# A helical minibinder against the prenyltransferase alpha subunit

The target is protein farnesyltransferase/geranylgeranyltransferase type-1 subunit alpha: MVDQNQEHKSDSPDLYDTADVFNYVLYRDRPEWKDVQPIAQDDGPARVVQIAYSTKFSDVYDYFRAVLKSGEKSLRALSLVTDAITLNPANYTVWIYRLEIVKHLKADLHNELDYISNVIREFTKNYQVWQYRKTIVEMLNDPSGELEFTADILDMDSKNYHAWQYRQWVLTTFRSYNNS

The starting design is a minibinder of 67 residues: MSIEDVIREAKIPKEKQQALRDLIKELDDMLESGSASQEELKPVIKRIAEFGPDARIYARFRYHRYQ

Structure prediction before any mutation:
């Protein structure tokens, strides 16, 4: 009887099932990313001080460095930078590259505005998230949802100076839309 | 990221585009209901993933947006 072979392996193609949709999977374990060689962070020759990063953080940023070097502007690159932003929303380079991807793909800016709205609700006091929103609204040249959005943030945190400063920018920049 | 970005970038054949939109709408409706289990979502997500890796990435994006 050959019961080890029945229990040990499956030849089924469902190795590529939906598991990575429901649960986070490291980029190095994603079949669709096998063409990309990750680039480790260069700590320099001394290596006197090293910052301990989680496996997830290192995995994402190793792939981000590779994508940045190749210049790839694709939907998978957009998905990757989304994860990189969640891990460190203060990283200026990731935000710049996200915008380059959005422009290259001619991605729907209203969906991008929705994206940044969700990010701001998570990181309401981060400078970069508010600057990115400003950029998207400038590209849209449409402030129509911005007073409501900032009012929502200020209802939850009435002393958020980023939200007040952004709201003031909207009011002064789009005065002809708000003449009353 | 929108479904129209996926259709354009993945170069989904014209005759298949509406089928993909309908599957994404079905996924969104199930997610919005809040009552669909992962087992109920799996068949829909597998059908979306058959359109290619970009469609699979988009399905992942939609799922996590409702979590």
């Amino acid at each position: 009887m050959v019961d080890q072979n029945q229990e040990h392996k499956s030849d089924s193609p469902d190795l590529y099932d939906t598991a990575d949709v429901f649960n986070y999977v490291l980029y190095r374990d994603r079949p669709e990313w096998k063409d990309v060689q990750p680039i480790a962070q260069d700590d320099g020759p001394a290596r006197v001080v090293q910052i301990a990063y989680s496996t997830k953080f290192s995995d994402v940023y190793d792939y981000f460095r590779a994508v940045l070097k190749s210049g790839e502007k694709s939907l998978r690159a957009l998905s990757l930078v989304t994860d990189a932003i969640t891990l460190n929303p203060a990283n200026y380079t990731v935000w710049i590259y996200r915008l380059e991807i959005v422009k290259h793909l001619k991605a729907d800016l209203h969906n991008e505005l929705d994206y940044i709205s969700n990010v701001i609700r998570e990181f309401t006091k981060n400078y970069q998230v508010w600057q990115y929103r400003k950029t998207i609204v400038e590209m849209l040249n449409d402030p129509s949802g911005e007073l409501e959005f900032t009012a929502d943030i200020l209802d939850m945190d009435s002393k958020n100076y980023h939200a007040w400063q952004y709201r003031q920018w909207v009011l002064t920049t789009f005065r002809s839309y708000n003449n009353s | 990221m929108s479904i129209e970005d996926v259709i354009r970038e993945a170069k989904i054949p014209k005759e298949k585009q509406q089928a993909l939109r309908d599957l994404i709408k079905e996924l969104d409706d199930m997610l919005e209901s809040g009552s669909a289990s992962q087992e109920e979502l799996k068949p829909v997500i597998k059908r979306i993933a058959e359109f290619g890796p970009d469609a699979r990435i988009y399905a992942r994006f939609r799922y996590h947006r409702y979590q």

The site has two main parts. Near the target's N terminus, Val21 and Phe22 form a hydrophobic patch beside the acidic Asp20 and Glu32. Binder helices 3 and 4 cover this patch, and helix 4 reaches the acids with Arg56 and Arg60. A second patch, made of target Leu75, Leu78 and Leu105, receives the binder's N terminus and helix 1, with helix 4 along its edge.

All structures and binding outcomes here are computed, and none is measured. Each mutant is built on and compared with the working design, the best binder up to that point.

## Helix 1 and the leucine patch

Against the target, the Ser2 to Gln form is predicted to perform far worse than the starting design. Binder Ser2 sits in the loop before helix 1 and only grazes target Asp108 and Asn111. With glutamine there, the binder cannot be placed reliably, an effect that such faint contacts do not explain.

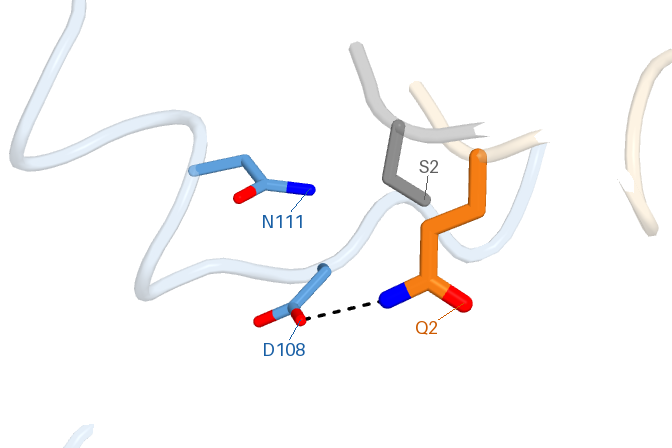
Ser2 to Gln, with the old side chain in gray, the new one in orange, and target Asp108 and Asn111 in blue. In every panel, a dashed line is a polar contact in that particular model; a bond that most other predictions lack is treated as absent in the text.

For Glu9 to Asp, the predicted outcome is a loss of affinity. Glu9, on binder helix 1, lies against target Leu75 and Leu105, while aspartate, one methylene shorter, hardly reaches them. Binder Asp5 also leaves target Ala107, and new contacts from binder Pro53 to target Glu32 and binder Arg60 to target Ser79 do not compensate. The glutamate probably contributes through its aliphatic stem.

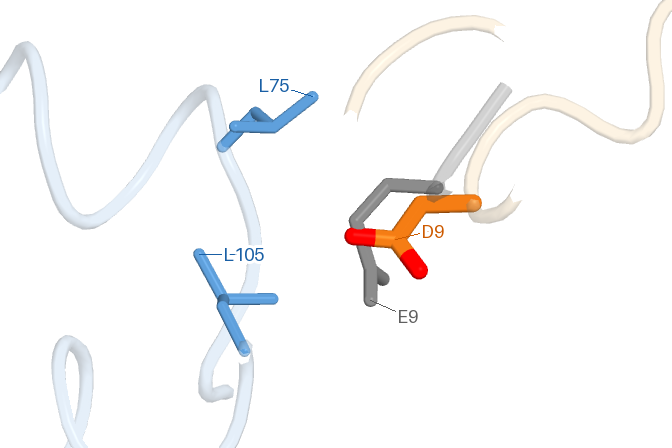
Glu9 to Asp beside target Leu75 and Leu105.

## Around target Phe22 and Leu75

Ser2 to Asn with Lys42 to Tyr yields a far looser binder in the prediction. Lys42, on binder helix 3, rests against target Phe22, but the double mutant has no dependable bound position. Since Ser2 has already proved sensitive alone, we cannot pin the loss on the tyrosine.

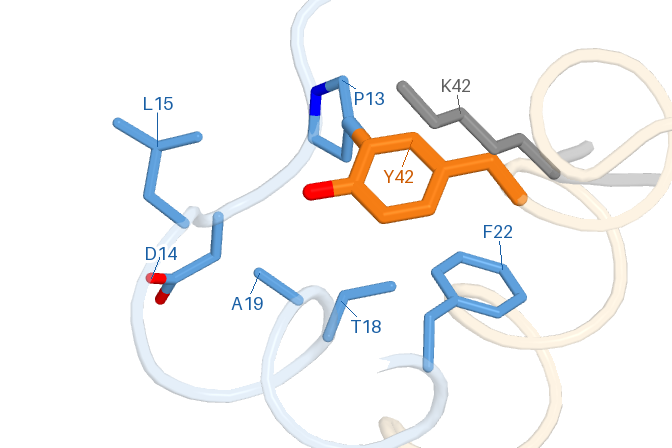
Lys42 to Tyr near target Leu15, Thr18, Ala19 and Phe22.

With Lys42 to Pro and Arg56 to Phe in place, the modelled binder underperforms the working design. Pro42 still meets target Phe22. On helix 4, Phe56 packs against target Tyr16 and Val21, giving up the arginine's salt bridge to target Asp20 and hydrogen bond to the Asp17 backbone. Either those lost polar bonds or proline's strain on helix 3 could be responsible.

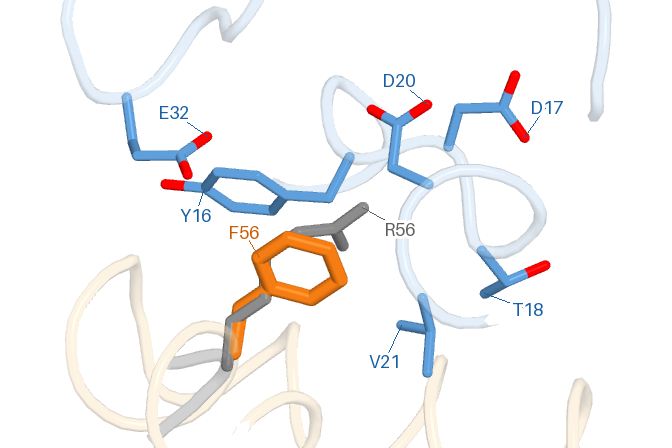
Arg56 to Phe among target Tyr16, Asp17, Asp20 and Val21.

The Glu9 to Pro form is computed to perform far worse than the working design. Proline keeps no lasting hold on target Leu75 or Leu105 and, lacking a backbone NH, may also distort helix 1. Together with the aspartate result, this suggests that position 9 needs both reach and a residue comfortable in a helix.

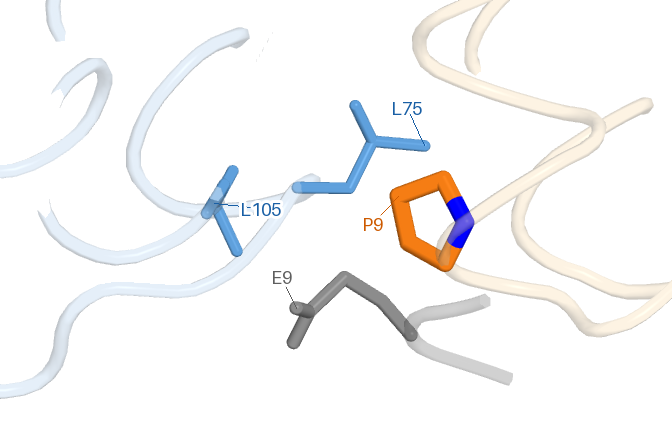
Glu9 to Pro, shown with target Leu75 and Leu105.

For Ile57 to Val with Tyr63 to Phe, the prediction is a large loss of affinity. Both helix 4 positions keep their partners, target Arg76 for residue 57 and target Val21 and Phe22 for residue 63. Only a methyl group and a hydroxyl are gone, and the contacts do not reveal which matters or why.

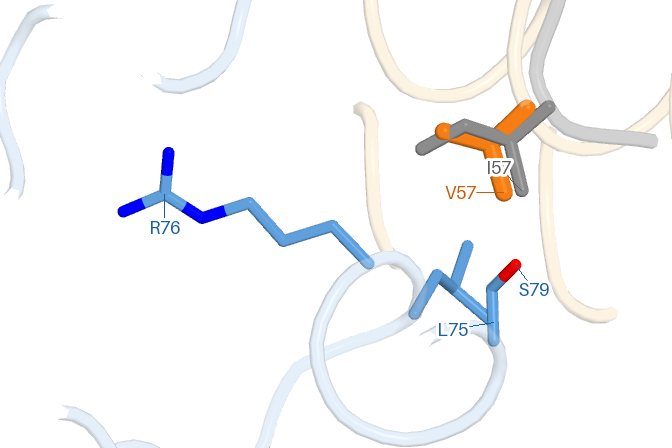
Ile57 to Val next to target Leu75, Arg76 and Ser79.

Gln38 to Met and Arg65 to Thr together yield a much looser predicted binder. On helix 3, methionine lies against target Phe22 as glutamine does. On helix 4, threonine loses the arginine's glancing contact with target Asn118. Its beta branch might weaken the helix, but the two mutations are not separated here.

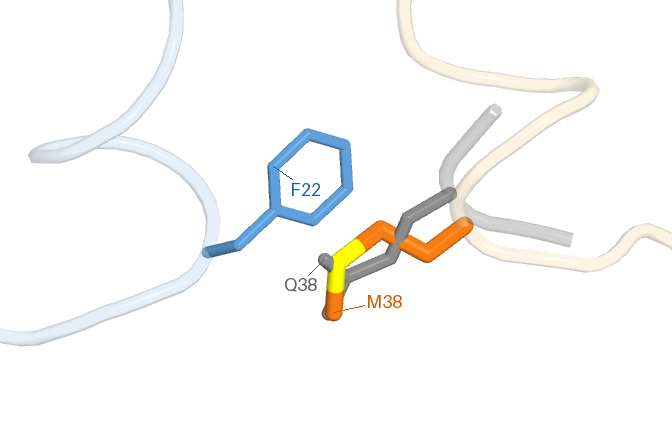
Gln38 to Met beside target Phe22.

With Lys42 to Gln and Asp54 to Leu in place, the binder is expected to fall far short of the working design. Lys42 normally meets target Phe22, and Asp54, on helix 4, meets target Leu75. Leucine against leucine is chemically reasonable, yet no trustworthy complex emerges, so the cause remains open.

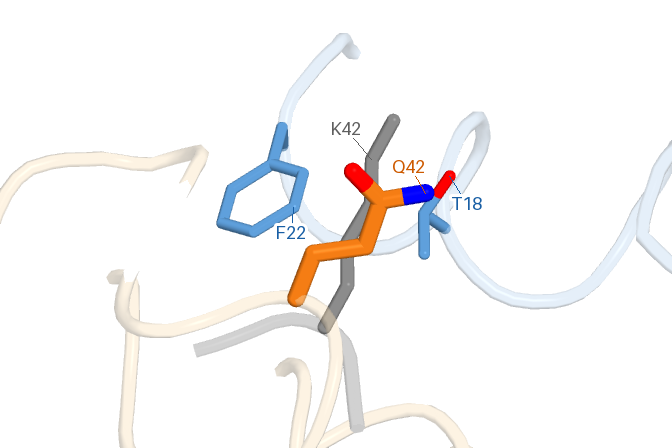
Lys42 to Gln near target Thr18 and Phe22.

The form carrying Gln38 to Asn and Ala59 to Lys is predicted to perform far worse than the working design. Asparagine shortens a side chain that touches target Phe22, while lysine adds bulk and charge where a helix 4 alanine just brushes target Val21. Crowding is plausible, although the mutant's placement is too uncertain to show it.

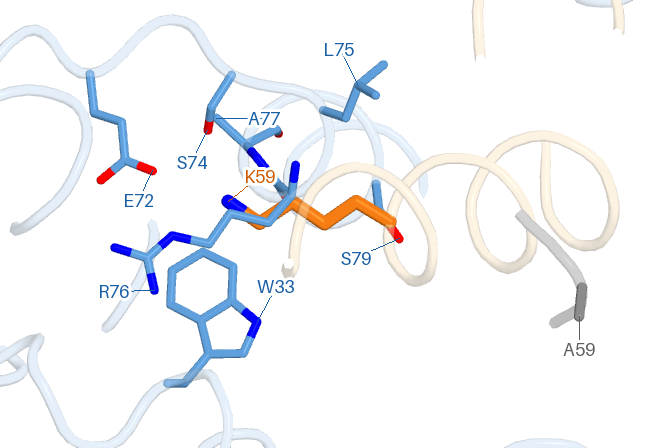
Ala59 to Lys, with the mutant laid onto the earlier design's pose and target Trp33, Leu75, Arg76 and Ser79 drawn.

## The target's N-terminal segment and its acids

For Ala49 to Ile, the predicted outcome is a gain of affinity. Ala49, on binder helix 3, makes no persistent contact, whereas isoleucine lightly touches target Leu15, Asp17, Thr18 and Val21. The larger hydrophobic side chain probably fills spare room at the edge of the patch. This mutant becomes the working design, and Ile49 is carried forward.

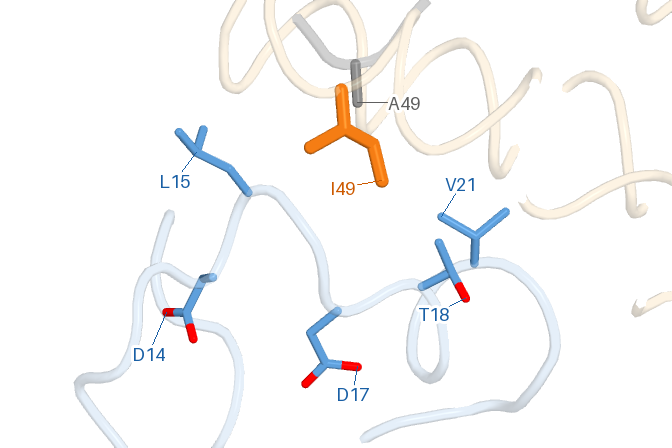
Ala49 to Ile among target Leu15, Asp17, Thr18 and Val21.

Glu50 to Phe and Arg60 to Ser, applied to this design, yield a far looser binder by computation. Glu50, on helix 3, only skims target Tyr16. Binder Arg60, despite lying near target Arg30, forms salt bridges with target Asp20 and Glu32, hydrogen bonds to the Asp20 backbone and leans on Val21. The mutant finds no convincing binding mode. Removing that network is the likelier cause, though Phe50 may contribute.

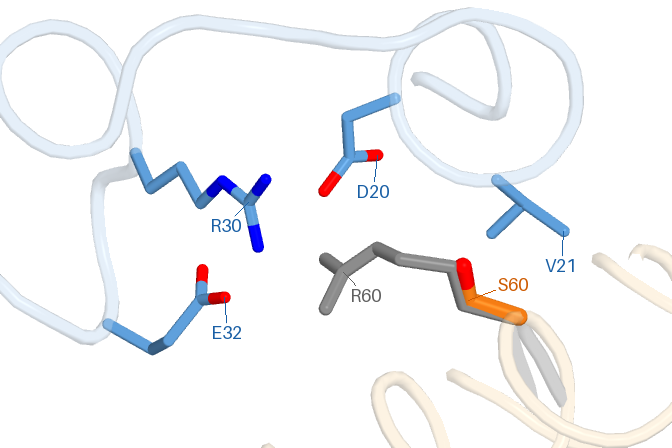
Arg60 to Ser, with the mutant laid onto the earlier design's pose near target Asp20, Val21, Arg30 and Glu32.

With Arg8 to Val and Arg56 to Tyr in place, the binder is predicted to underperform the working design by a wide margin. On helix 1, valine loses the arginine's hydrogen bond to the target Leu105 backbone. Tyr56 spreads over target Tyr16, Asp20, Val21 and Glu32 without the arginine's polar bonds. Binder Arg60 also loses its salt bridges, while gaining a hydrogen bond to the target Asn23 backbone. As with Phe56, a ring seems a poor substitute for charge, though neither is tested alone.

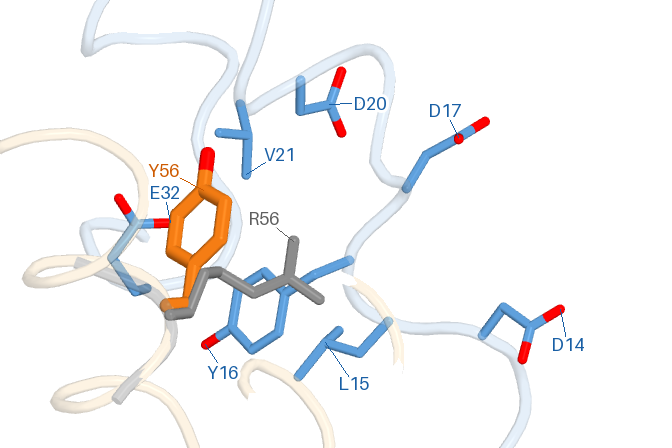
Arg56 to Tyr among target Tyr16, Asp20, Val21 and Glu32.

## The Val21 and Phe22 patch on the target and its flanks

The Gln38 to Ser form is modelled as performing worse than the working design. Serine still touches target Phe22, so no partner is lost. Glutamine's longer side chain may cover the ring better, and it is also the better helix former.

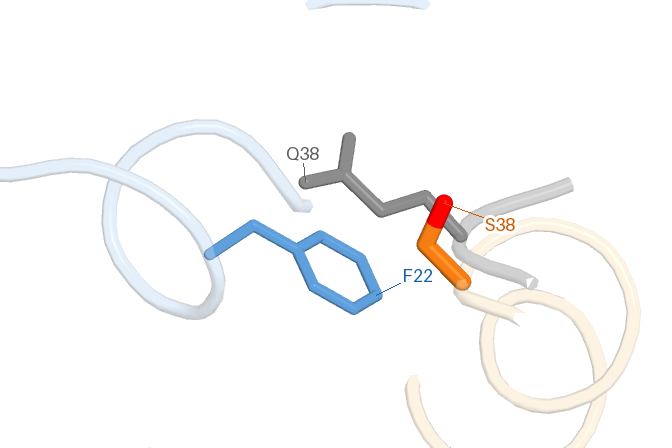
Gln38 to Ser beside target Phe22.

For Gln38 to Asn with Ile49 to Gln, the computed outcome is a loss of affinity. Asn38 stays on target Phe22, while Gln49 trades isoleucine's light contacts for packing and a backbone hydrogen bond at target Tyr16. A shorter residue 38 or a polar residue 49 could each be the cost. The milder loss here hints that Lys59 contributes to the severe one in the earlier Asn38 mutant.

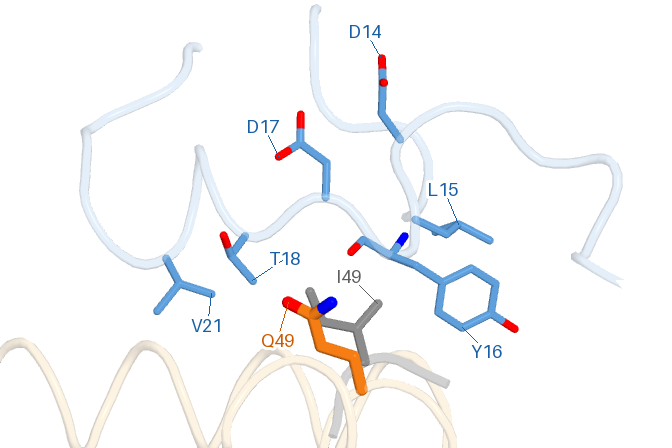
Ile49 to Gln near target Leu15, Tyr16, Asp17 and Val21.

Tyr63 to Asp yields a binder expected to be far looser. The tyrosine ring covers target Val21 and Phe22, and with aspartate the complex is no longer well defined. A short, charged side chain presumably gives up that cover and is costly to desolvate against nonpolar neighbours.

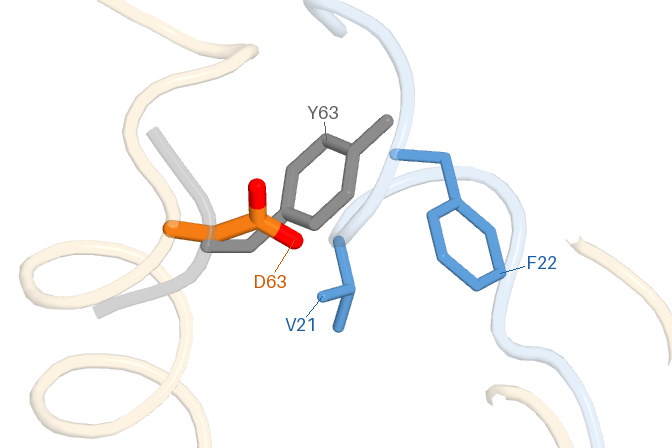
Tyr63 to Asp, with the mutant laid onto the earlier design's pose beside target Val21 and Phe22.

With Val6 to Glu and Arg65 to Gln in place, predicted binding falls far below that of the working design. On helix 1, Val6 sits against target Leu75, which glutamate scarcely touches. Binder Met1, Arg8 and Glu9 lose their contacts with target Leu78, Leu105 and Leu75 respectively, as though the charge loosens this whole end. Gln65 also gives up the salt bridge to target Asp114 that Arg65 makes in the working design. Either loss may matter, and added packing by binder Ile57 and Arg60 does not offset them.

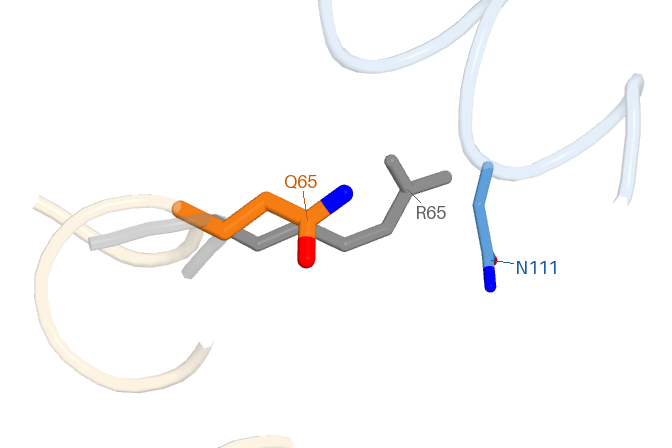
Arg65 to Gln, with the old binder laid onto the new pose and target Asn111 drawn.

The form with Ile45 to Val and His64 to Arg is predicted to perform better than the working design. On helix 3, valine keeps isoleucine's contacts with target Thr18, Val21 and Phe22. On helix 4, arginine exchanges histidine's hydrogen bond to the target Val21 backbone for a salt bridge with target Asp83, despite approaching the positive target Arg30. The bridge is an attractive explanation, but neither mutation is tested alone. Both join the working design.

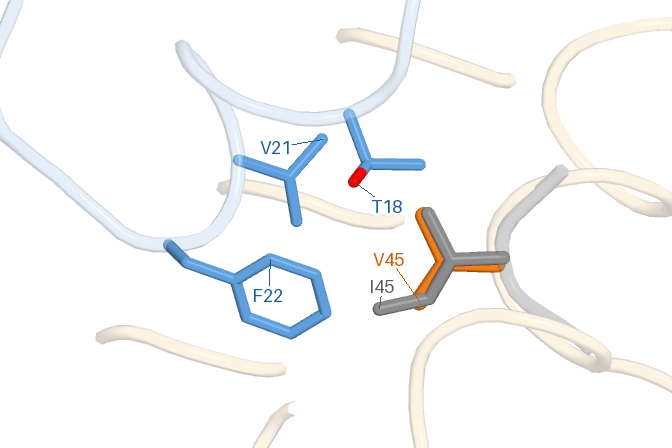
Ile45 to Val, shown with target Thr18, Val21 and Phe22.

For Lys42 to Arg, the prediction is essentially no change in affinity. Arginine stays against target Phe22 and adds packing and a hydrogen bond at target Thr18. That bond may merely replace one to water. The working design keeps its lysine.

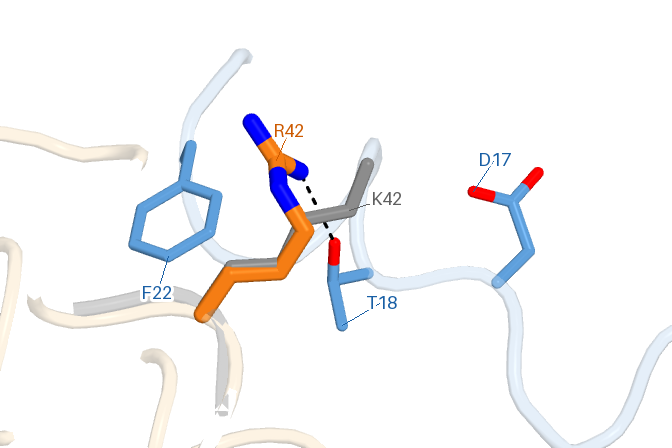
Lys42 to Arg near target Asp17, Thr18 and Phe22.

## The whole interface

The best design overall carries Ile45 to Val, Ala49 to Ile and His64 to Arg, and is predicted to bind far better than the starting design, with a confidently modelled interface.

Its sequence is: MSIEDVIREAKIPKEKQQALRDLIKELDDMLESGSASQEELKPVVKRIIEFGPDARIYARFRYRRYQ

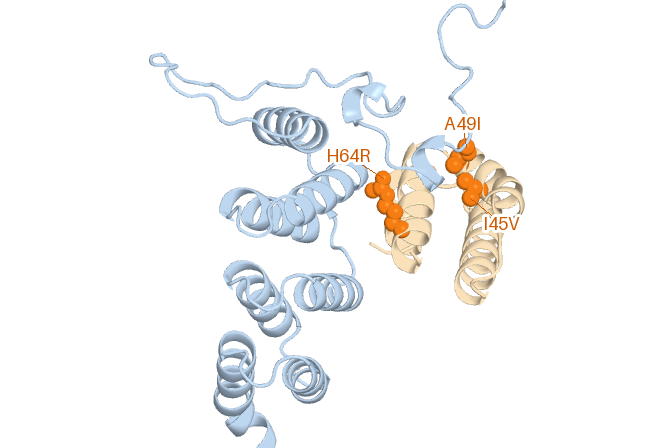
The final complex, with the target in pale blue, the binder in pale orange and the side chains that differ from the start as orange spheres.

The predictions favor nonpolar cover over target Thr18, Val21 and Phe22. On the binder, that means Leu41, Val45 and Ile49, a tyrosine at 63, and long side chains alongside: glutamine at 38 and either lysine or arginine at 42. They also favor arginines along helix 4, with binder positions 56 and 60 at target Asp20, 60 also at Glu32, 64 at Asp83 and 65 at Asp114, although the evidence for each comes from double mutants. Around the target's leucine patch, they favor keeping binder Ser2, Val6, Arg8, Glu9, Asp54 and Ile57.

The computed losses argue against shortening binder residues 9 and 38, putting proline in the contacting helices, replacing Arg56 with a ring, or introducing an acid at 6 or 63, where the target is hydrophobic. An extra hydrogen bond does not by itself promise better predicted binding, and even conservative changes that preserve their contacts can be costly.